The target is an L,D-transpeptidase family protein from Hyphomicrobiales.

Target sequence: MPVALGPTGIRRAKREGDGATPAGLWHLERLLWRTDHGRRPVTGLPAQRIRPDDGWCDDPADRCYNRPVRLPYAASHEEMWRGDGLYDLVVVLDHNSRPRKAKGGSAVFLHLARPGFKPTAGCIAFRPRDLRRLLKDMKAGTPLKVD

Starting minibinder: DDDDYEYPPPFALSVDRDGLIILYEFDTRAEADRARRRLRRRARRRDLRFQDVERRVGGRVRVAFAFRRRRPDRDDPRAVARDLDIARRLLRLR

Predicted complex (target, then binder):
């Protein structure tokens, strides 16, 4: 089952913007998904729909760093409502969430891969069929080791 | 029919540049053997290298299933040994 990783590879001491996928032991928390791009996935993860005004804050100085925000939002952020389908399925991990380390990285998800498995910004990307299959086996707290 | 099979929740997942390893814990050997057969079939359909290592933990059976991309430089005996080492370490997670 092939995956796409960050362009700078796997790094234990990830920093915001370094393009690395963080090495370590993480845990799956929940699924965010586009209800308008496919059927509800079968999964044991708590699931939320992605809304057009969903953002994810990536500003290390902001009080919502590495947390969901509602758009419009003043600090730097990703828009979760993408037009390219990469965020049709997004699995949230516990990376840099409790506690948060300033500039320790944000928005490290499992999500969908571009054709040809082009590098991510540090996320872990799967083919759509593969992630849907894995979701059937996932629940909150499932450990994920990145080496 | 493989889509209808209900696996127990994975005990752990492992990801690296070579792909995915899934660790399951089964109540019985019969369940473990059934899952192994189905996952091997899935790997064959995807043209993936499939390996598995098991360990008994109490009365339960842990199995690490490796799904690796086939490559000339990664199908050699050393790559197989590395996959087995990774799988054995996952079997010891608590």
């Amino acid at each position: 089952m092939p995956v796409a990783l960050g362009p700078t590879g796997i790094r234990r001491a990830k920093r915001e913007g370094d393009g690395a996928t963080p090495a370590g032991l993480w845990h799956l928390e929940r699924l965010l998904w586009r209800t308008d791009h496919g059927r509800r996935p079968v999964t044991g993860l708590p699931a939320q729909r992605i809304r057009p005004d969903d953002g994810w804050c990536d500003d290390p100085a902001d009080r919502c760093y590495n947390r969901p925000v509602r758009l419009p939002y003043a600090a730097s952020h990703e828009e979760m409502w993408r037009g390219d389908g990469l965020y049709d399925l997004v699995v949230v991990l516990d990376h840099n969430s409790r506690p948060r380390k300033a500039k320790g990285g944000s928005a490290v998800f499992l999500h969908l891969a571009r054709p040809g498995f082009k590098p991510t910004a540090g996320c872990i990307a799967f083919r759509p069929r593969d992630l849907r299959r894995l979701l059937k086996d996932m629940k909150a707290g499932t450990p994920l080791k990145v080496d | 029919d493989d889509d209808d099979y209900e696996y127990p929740p994975p005990f752990a997942l492992s990801v690296d540049r070579d792909g995915l390893i899934i660790l399951y814990e089964f109540d019985t050997r019969a369940e473990a053997d059934r899952a192994r057969r189905r996952l091997r079939r899935r790997a064959r359909r995807r043209d993936l290298r499939f390996q598995d290592v098991e360990r008994r933990v109490g009365g339960r059976v842990r199995v690490a299933f490796a799904f690796r991309r086939r490559r000339p430089d990664r199908d050699d005996p050393r790559a197989v040994a590395r996959d087995l080492d990774i799988a054995r370490r996952l079997l010891r997670l608590r």

All structures and binding outcomes described here come from prediction, not from measurement.

The first step, R42L in the binder's first helix, lowers predicted affinity. The model finds no reliable placement for the binder with either residue, so contacts cannot explain the difference. The starting sequence remains the working design.

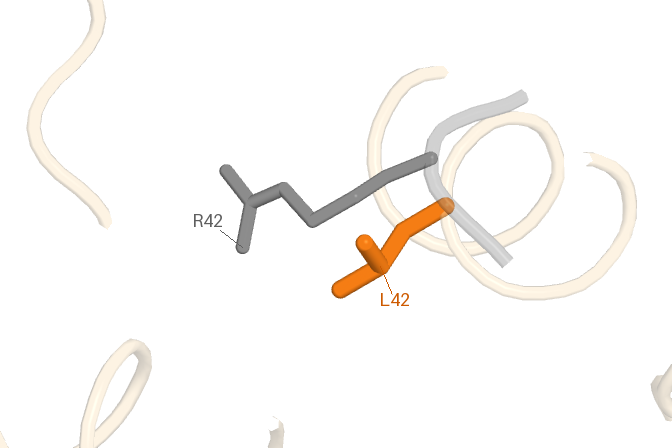
R42L, with the old binder overlaid on the new pose and no target residue near enough to draw; close-ups show the old side chain in gray, the new in orange and target residues in blue. Here and below, any dashes link polar atoms that lie close in one sampled model; the discussion ignores those that don't recur across predictions.

With S14Y, in the binder's first strand, computed binding goes up sharply. The previously unplaced binder now docks, with Y14 lying against the target's K145 and D147 and hydrogen bonding to D147. Tyrosine probably suits this spot because its ring can cover the lysine's hydrocarbon stem while its hydroxyl reaches the carboxylate. The swap is kept.

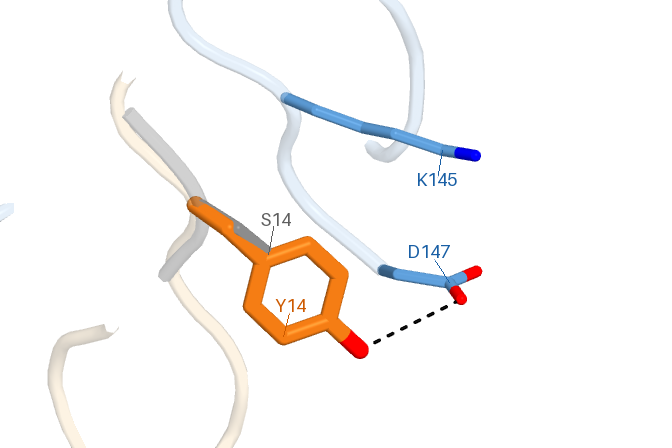
S14Y beside target K145 and D147.

The pair F11L/A35G is strongly favored by the calculation and joins the working design. Position 11, in the first strand, only grazes target P143 with either side chain, and position 35, in the first helix, makes no lasting target contact. Elsewhere, binder Y24 gains a hydrogen bond to target R133. The benefit may be indirect, and neither swap can be credited alone.

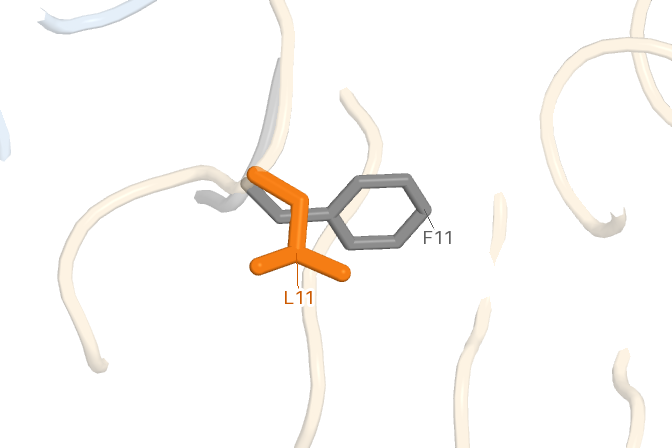
F11L, with no target residue within drawing range.

L11Y makes the binder much less likely to bind, by the model. Tyrosine skims target P143 just as leucine does, but binder Y24 loses its bond to target R133. Since that bond appears when phenylalanine leaves position 11, an aromatic ring here may disturb how the binder sits, although the local contacts do not show how. L11 stays.

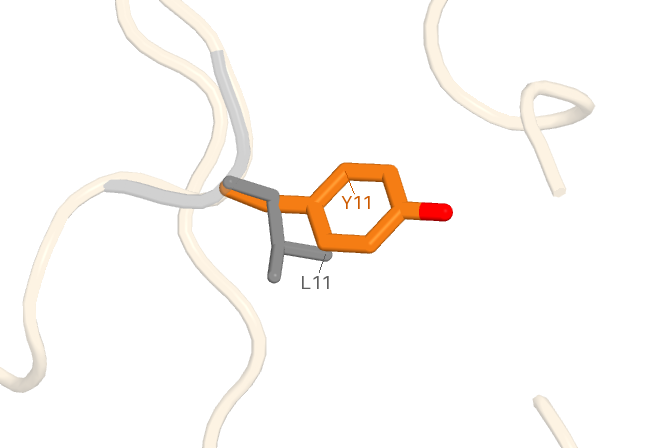
L11Y, with no target residue close enough to show.

L11E/R42Y underperforms badly in silico and is dropped. E11 remains at the fringe of target P143. Binder R42 forms a salt bridge with target D130 and a hydrogen bond to the R129 backbone, despite the like charges of R129 and R133 nearby. Y42 instead hydrogen bonds to D130 and rests on target M1 and R133. Backbone pairing between binder L20 and target M1 disappears, as does the Y24 bond to R133. Either swap could be responsible.

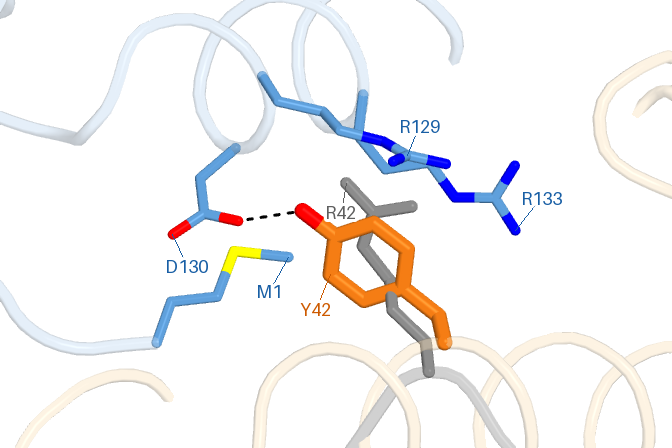
R42Y with target M1, R129, D130 and R133.

Predicted affinity is far lower for Y7L/R17L, both in binder loops. L17 settles against target L5 and I10, which arginine only brushes. However, Y7 lies on target R133 and D137, whereas L7 hardly reaches D137, and binder Y24 loses its hold on both. The new hydrophobic contact evidently does not offset whatever the pair costs, and neither swap is kept.

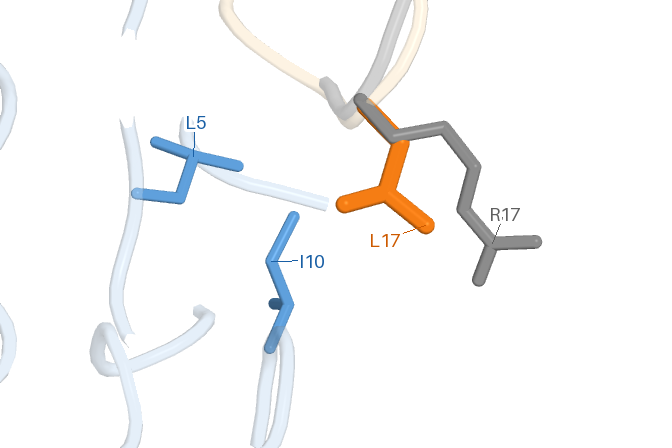
R17L next to target L5 and I10.

P8Y, in the binder's opening loop, sends computed binding steeply down. Both residues make only glancing contact with target D137, but neighboring Y7 comes off target R133, and the hydrogen bonds from binder L20 and Y24 are lost. Proline restricts the backbone and may hold this loop in a useful shape, so P8 remains.

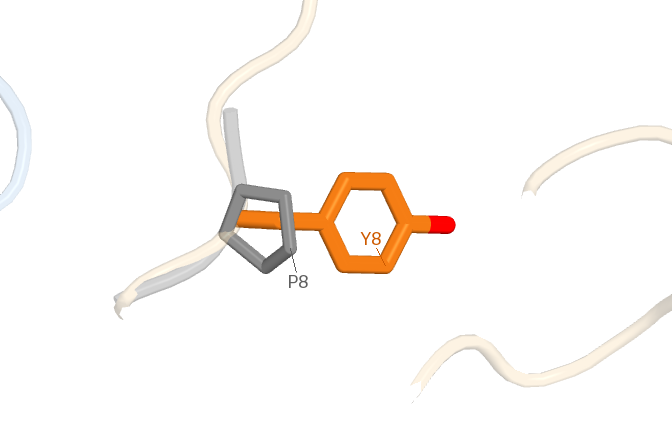
P8Y, with no target residue near enough to appear.

P10I/R42M outperforms the working design in silico and replaces it. Binder P10 simply rests on target D137, while I10 adds a backbone hydrogen bond to that residue and also packs against target T142. Unlike proline, isoleucine has an amide hydrogen to donate. M42 gives up the salt bridge with target D130, but removes a positive charge near R129 and R133 and lies against target M1. Both swaps are chemically plausible contributors, and their effects are not separated.

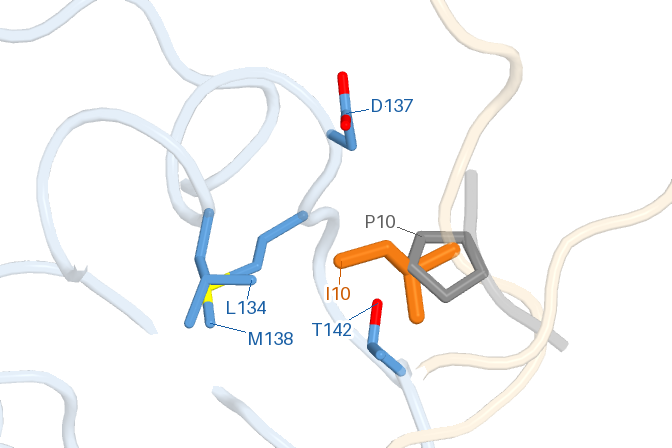
P10I among target L134, D137, M138 and T142.

The calculation disfavors Y7L/Y14E. Leucine at position 7 again fails to reproduce tyrosine's packing on target R133. E14 still touches target K145, but replaces the hydrogen bond to D147 with a like charge that probably repels it. The working design keeps both tyrosines.

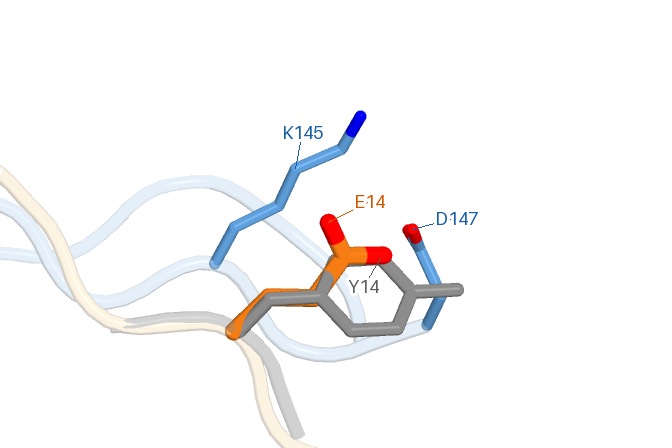
Y14E beside target K145 and D147.

V15F/R69K has lower predicted affinity and is set aside. In the first strand, F15 preserves valine's backbone bonds to target K145 and D147 but not its packing on L144. In a binder loop, R69 contacts target P2 and hydrogen bonds to the V3 backbone, whereas K69 only grazes target T120 to G122. The pose shifts, and binder L20 and I22 leave target L134. The ring may be too bulky, or lysine a poor substitute for the guanidinium group.

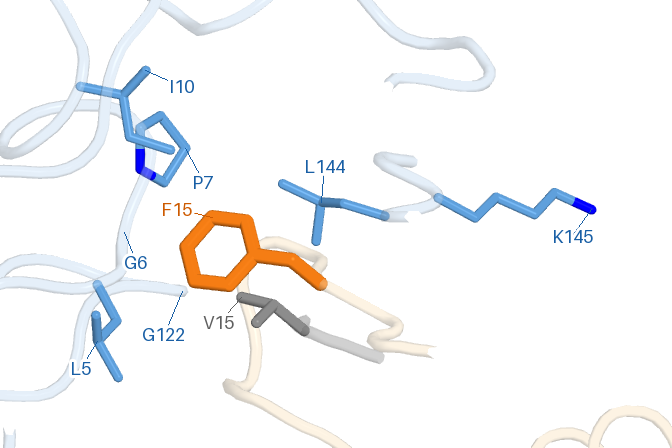
V15F with target L5, G6, P7, I10, G122, L144 and K145.

With P9W/L39Q, the binder is less likely to bind, by the model. W9 extends proline's contact with target K139 to G44, D137 and M138, while helix position 39 stays marginal to target R133. Binder L20 loses its packing on target L134, and binder F67 its backbone bond to target M1. A broader footprint in the loop thus comes with losses elsewhere, and the pair is not retained.

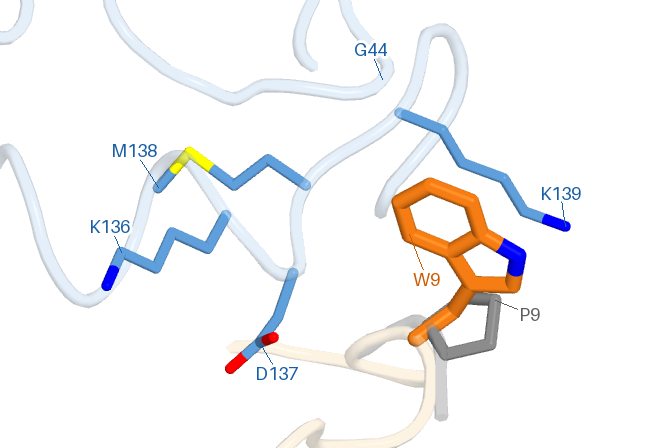
P9W with target G44, K136, D137, M138 and K139.

Computed binding goes down with D16E, at the end of the binder's first strand. Both acids sit at the margin of target L5, I10 and D147, and the same L20 and F67 contacts are lost again. The local contacts offer little explanation for why one extra methylene matters. D16 stays.

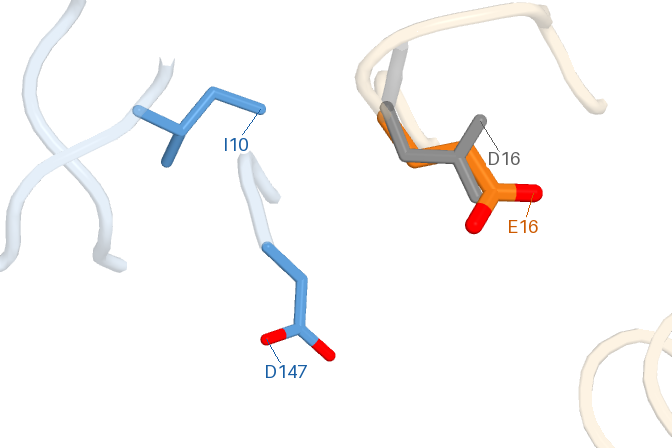
D16E near target I10 and D147.

I10V/Y14D is heavily disfavored by the calculation and is discarded. V10 retains isoleucine's backbone bond to target D137 and its packing on D137 and T142. D14 touches target K145 but, like glutamate before it, sets a negative charge beside D147 in place of a hydrogen bond. The contacts point toward position 14, though the smaller valine may also contribute.

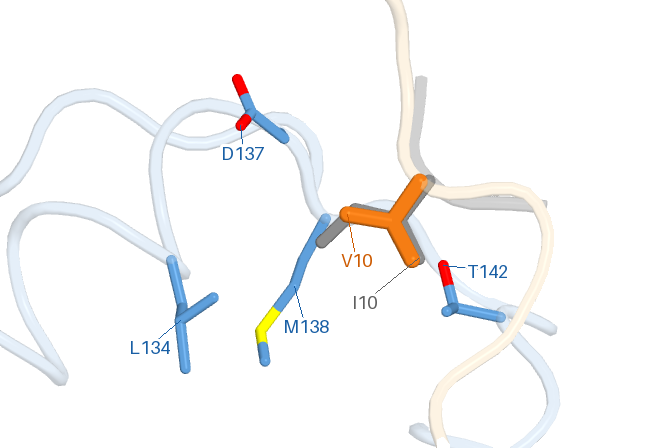
I10V among target L134, D137, M138 and T142.

Y14R also underperforms in silico, so Y14 stays. Arginine packs on target K145 and forms a salt bridge with D147, while binder F67 loses its backbone bond to target M1. Complementing the charge of D147 is apparently not enough. Given the results with serine and both acids, the likely advantage of tyrosine is a flat, uncharged ring combined with a hydrogen bond donor.

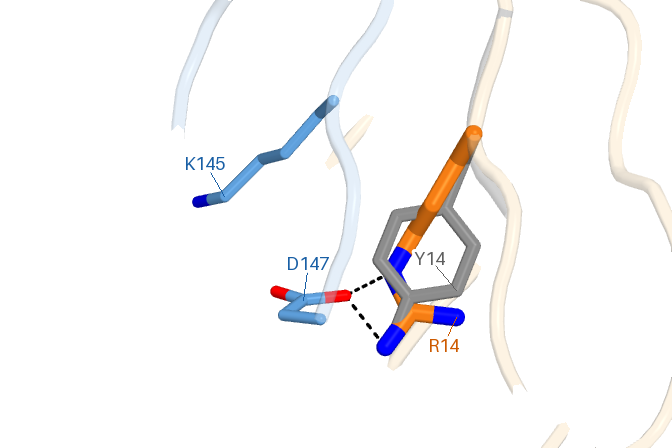
Y14R beside target K145 and D147.

For I10K/L13V, predicted affinity is much lower, and the binder no longer has a dependable pose. In the working design, I10 holds target D137 and T142, and L13 pairs with the backbone of target P143 and K145 while packing on L144. Adding a charge at one position and shortening the side chain at the other may loosen this stretch, but their shares are unknown. Neither is kept.

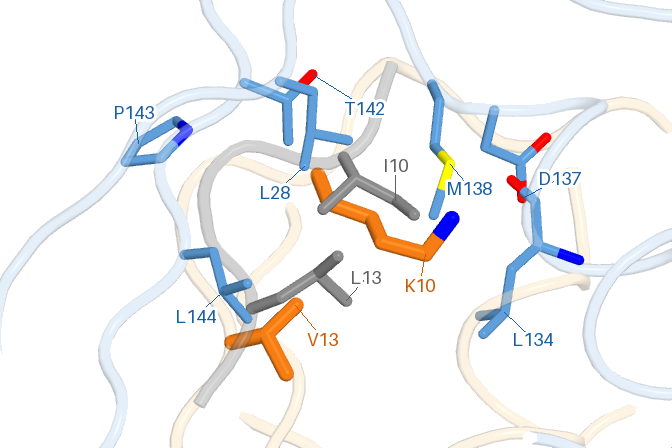
L13V and I10K overlaid on the earlier design's pose, with target L28, L134, D137, M138, T142, P143 and L144.

The best design overall carries P10I/F11L/S14Y/A35G/R42M. It has a confidently modelled interface and far higher predicted affinity than the start.

Final sequence: DDDDYEYPPILALYVDRDGLIILYEFDTRAEADRGRRRLRRMARRRDLRFQDVERRVGGRVRVAFAFRRRRPDRDDPRAVARDLDIARRLLRLR

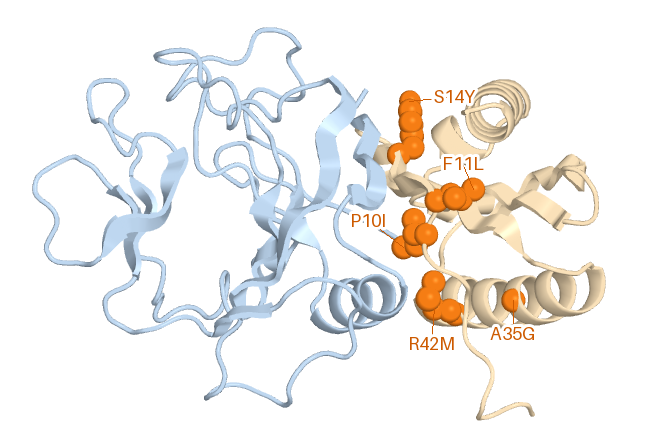
The final complex, with the target in pale blue, the binder in pale orange and side chains that differ from the start as orange spheres.

Against this target, the predictions favor a binder strand that pairs with the backbone from P143 to D147. Binder L13 and V15 supply that pairing and put aliphatic side chains on target L144, while position 14 does best with tyrosine across target K145 and D147. In the preceding loop, the favored design has a tyrosine at 7 on target R133, prolines at 8 and 9, and a branched hydrophobic residue at 10 whose backbone bonds to target D137.

Around this core, binder L20 and I22 cover target L134, Y24 hydrogen bonds to target D137, and R46 forms a salt bridge with target D130. The target's first residues are held by hydrophobic L20, M42, L48 and F67, together with R69. Most of these positions are never varied alone, so their roles rest mainly on the modelled contacts.

The predictions argue against a charge of either sign at binder position 14, tyrosine at 8 or 11, and a longer acid at 16. They also discourage, on evidence from paired swaps, leucine at 7, bulky rings at 9 or 15, and lysine at 10. New local contacts count for little in the model when packing on target L134 or backbone pairing with target M1 is lost alongside them.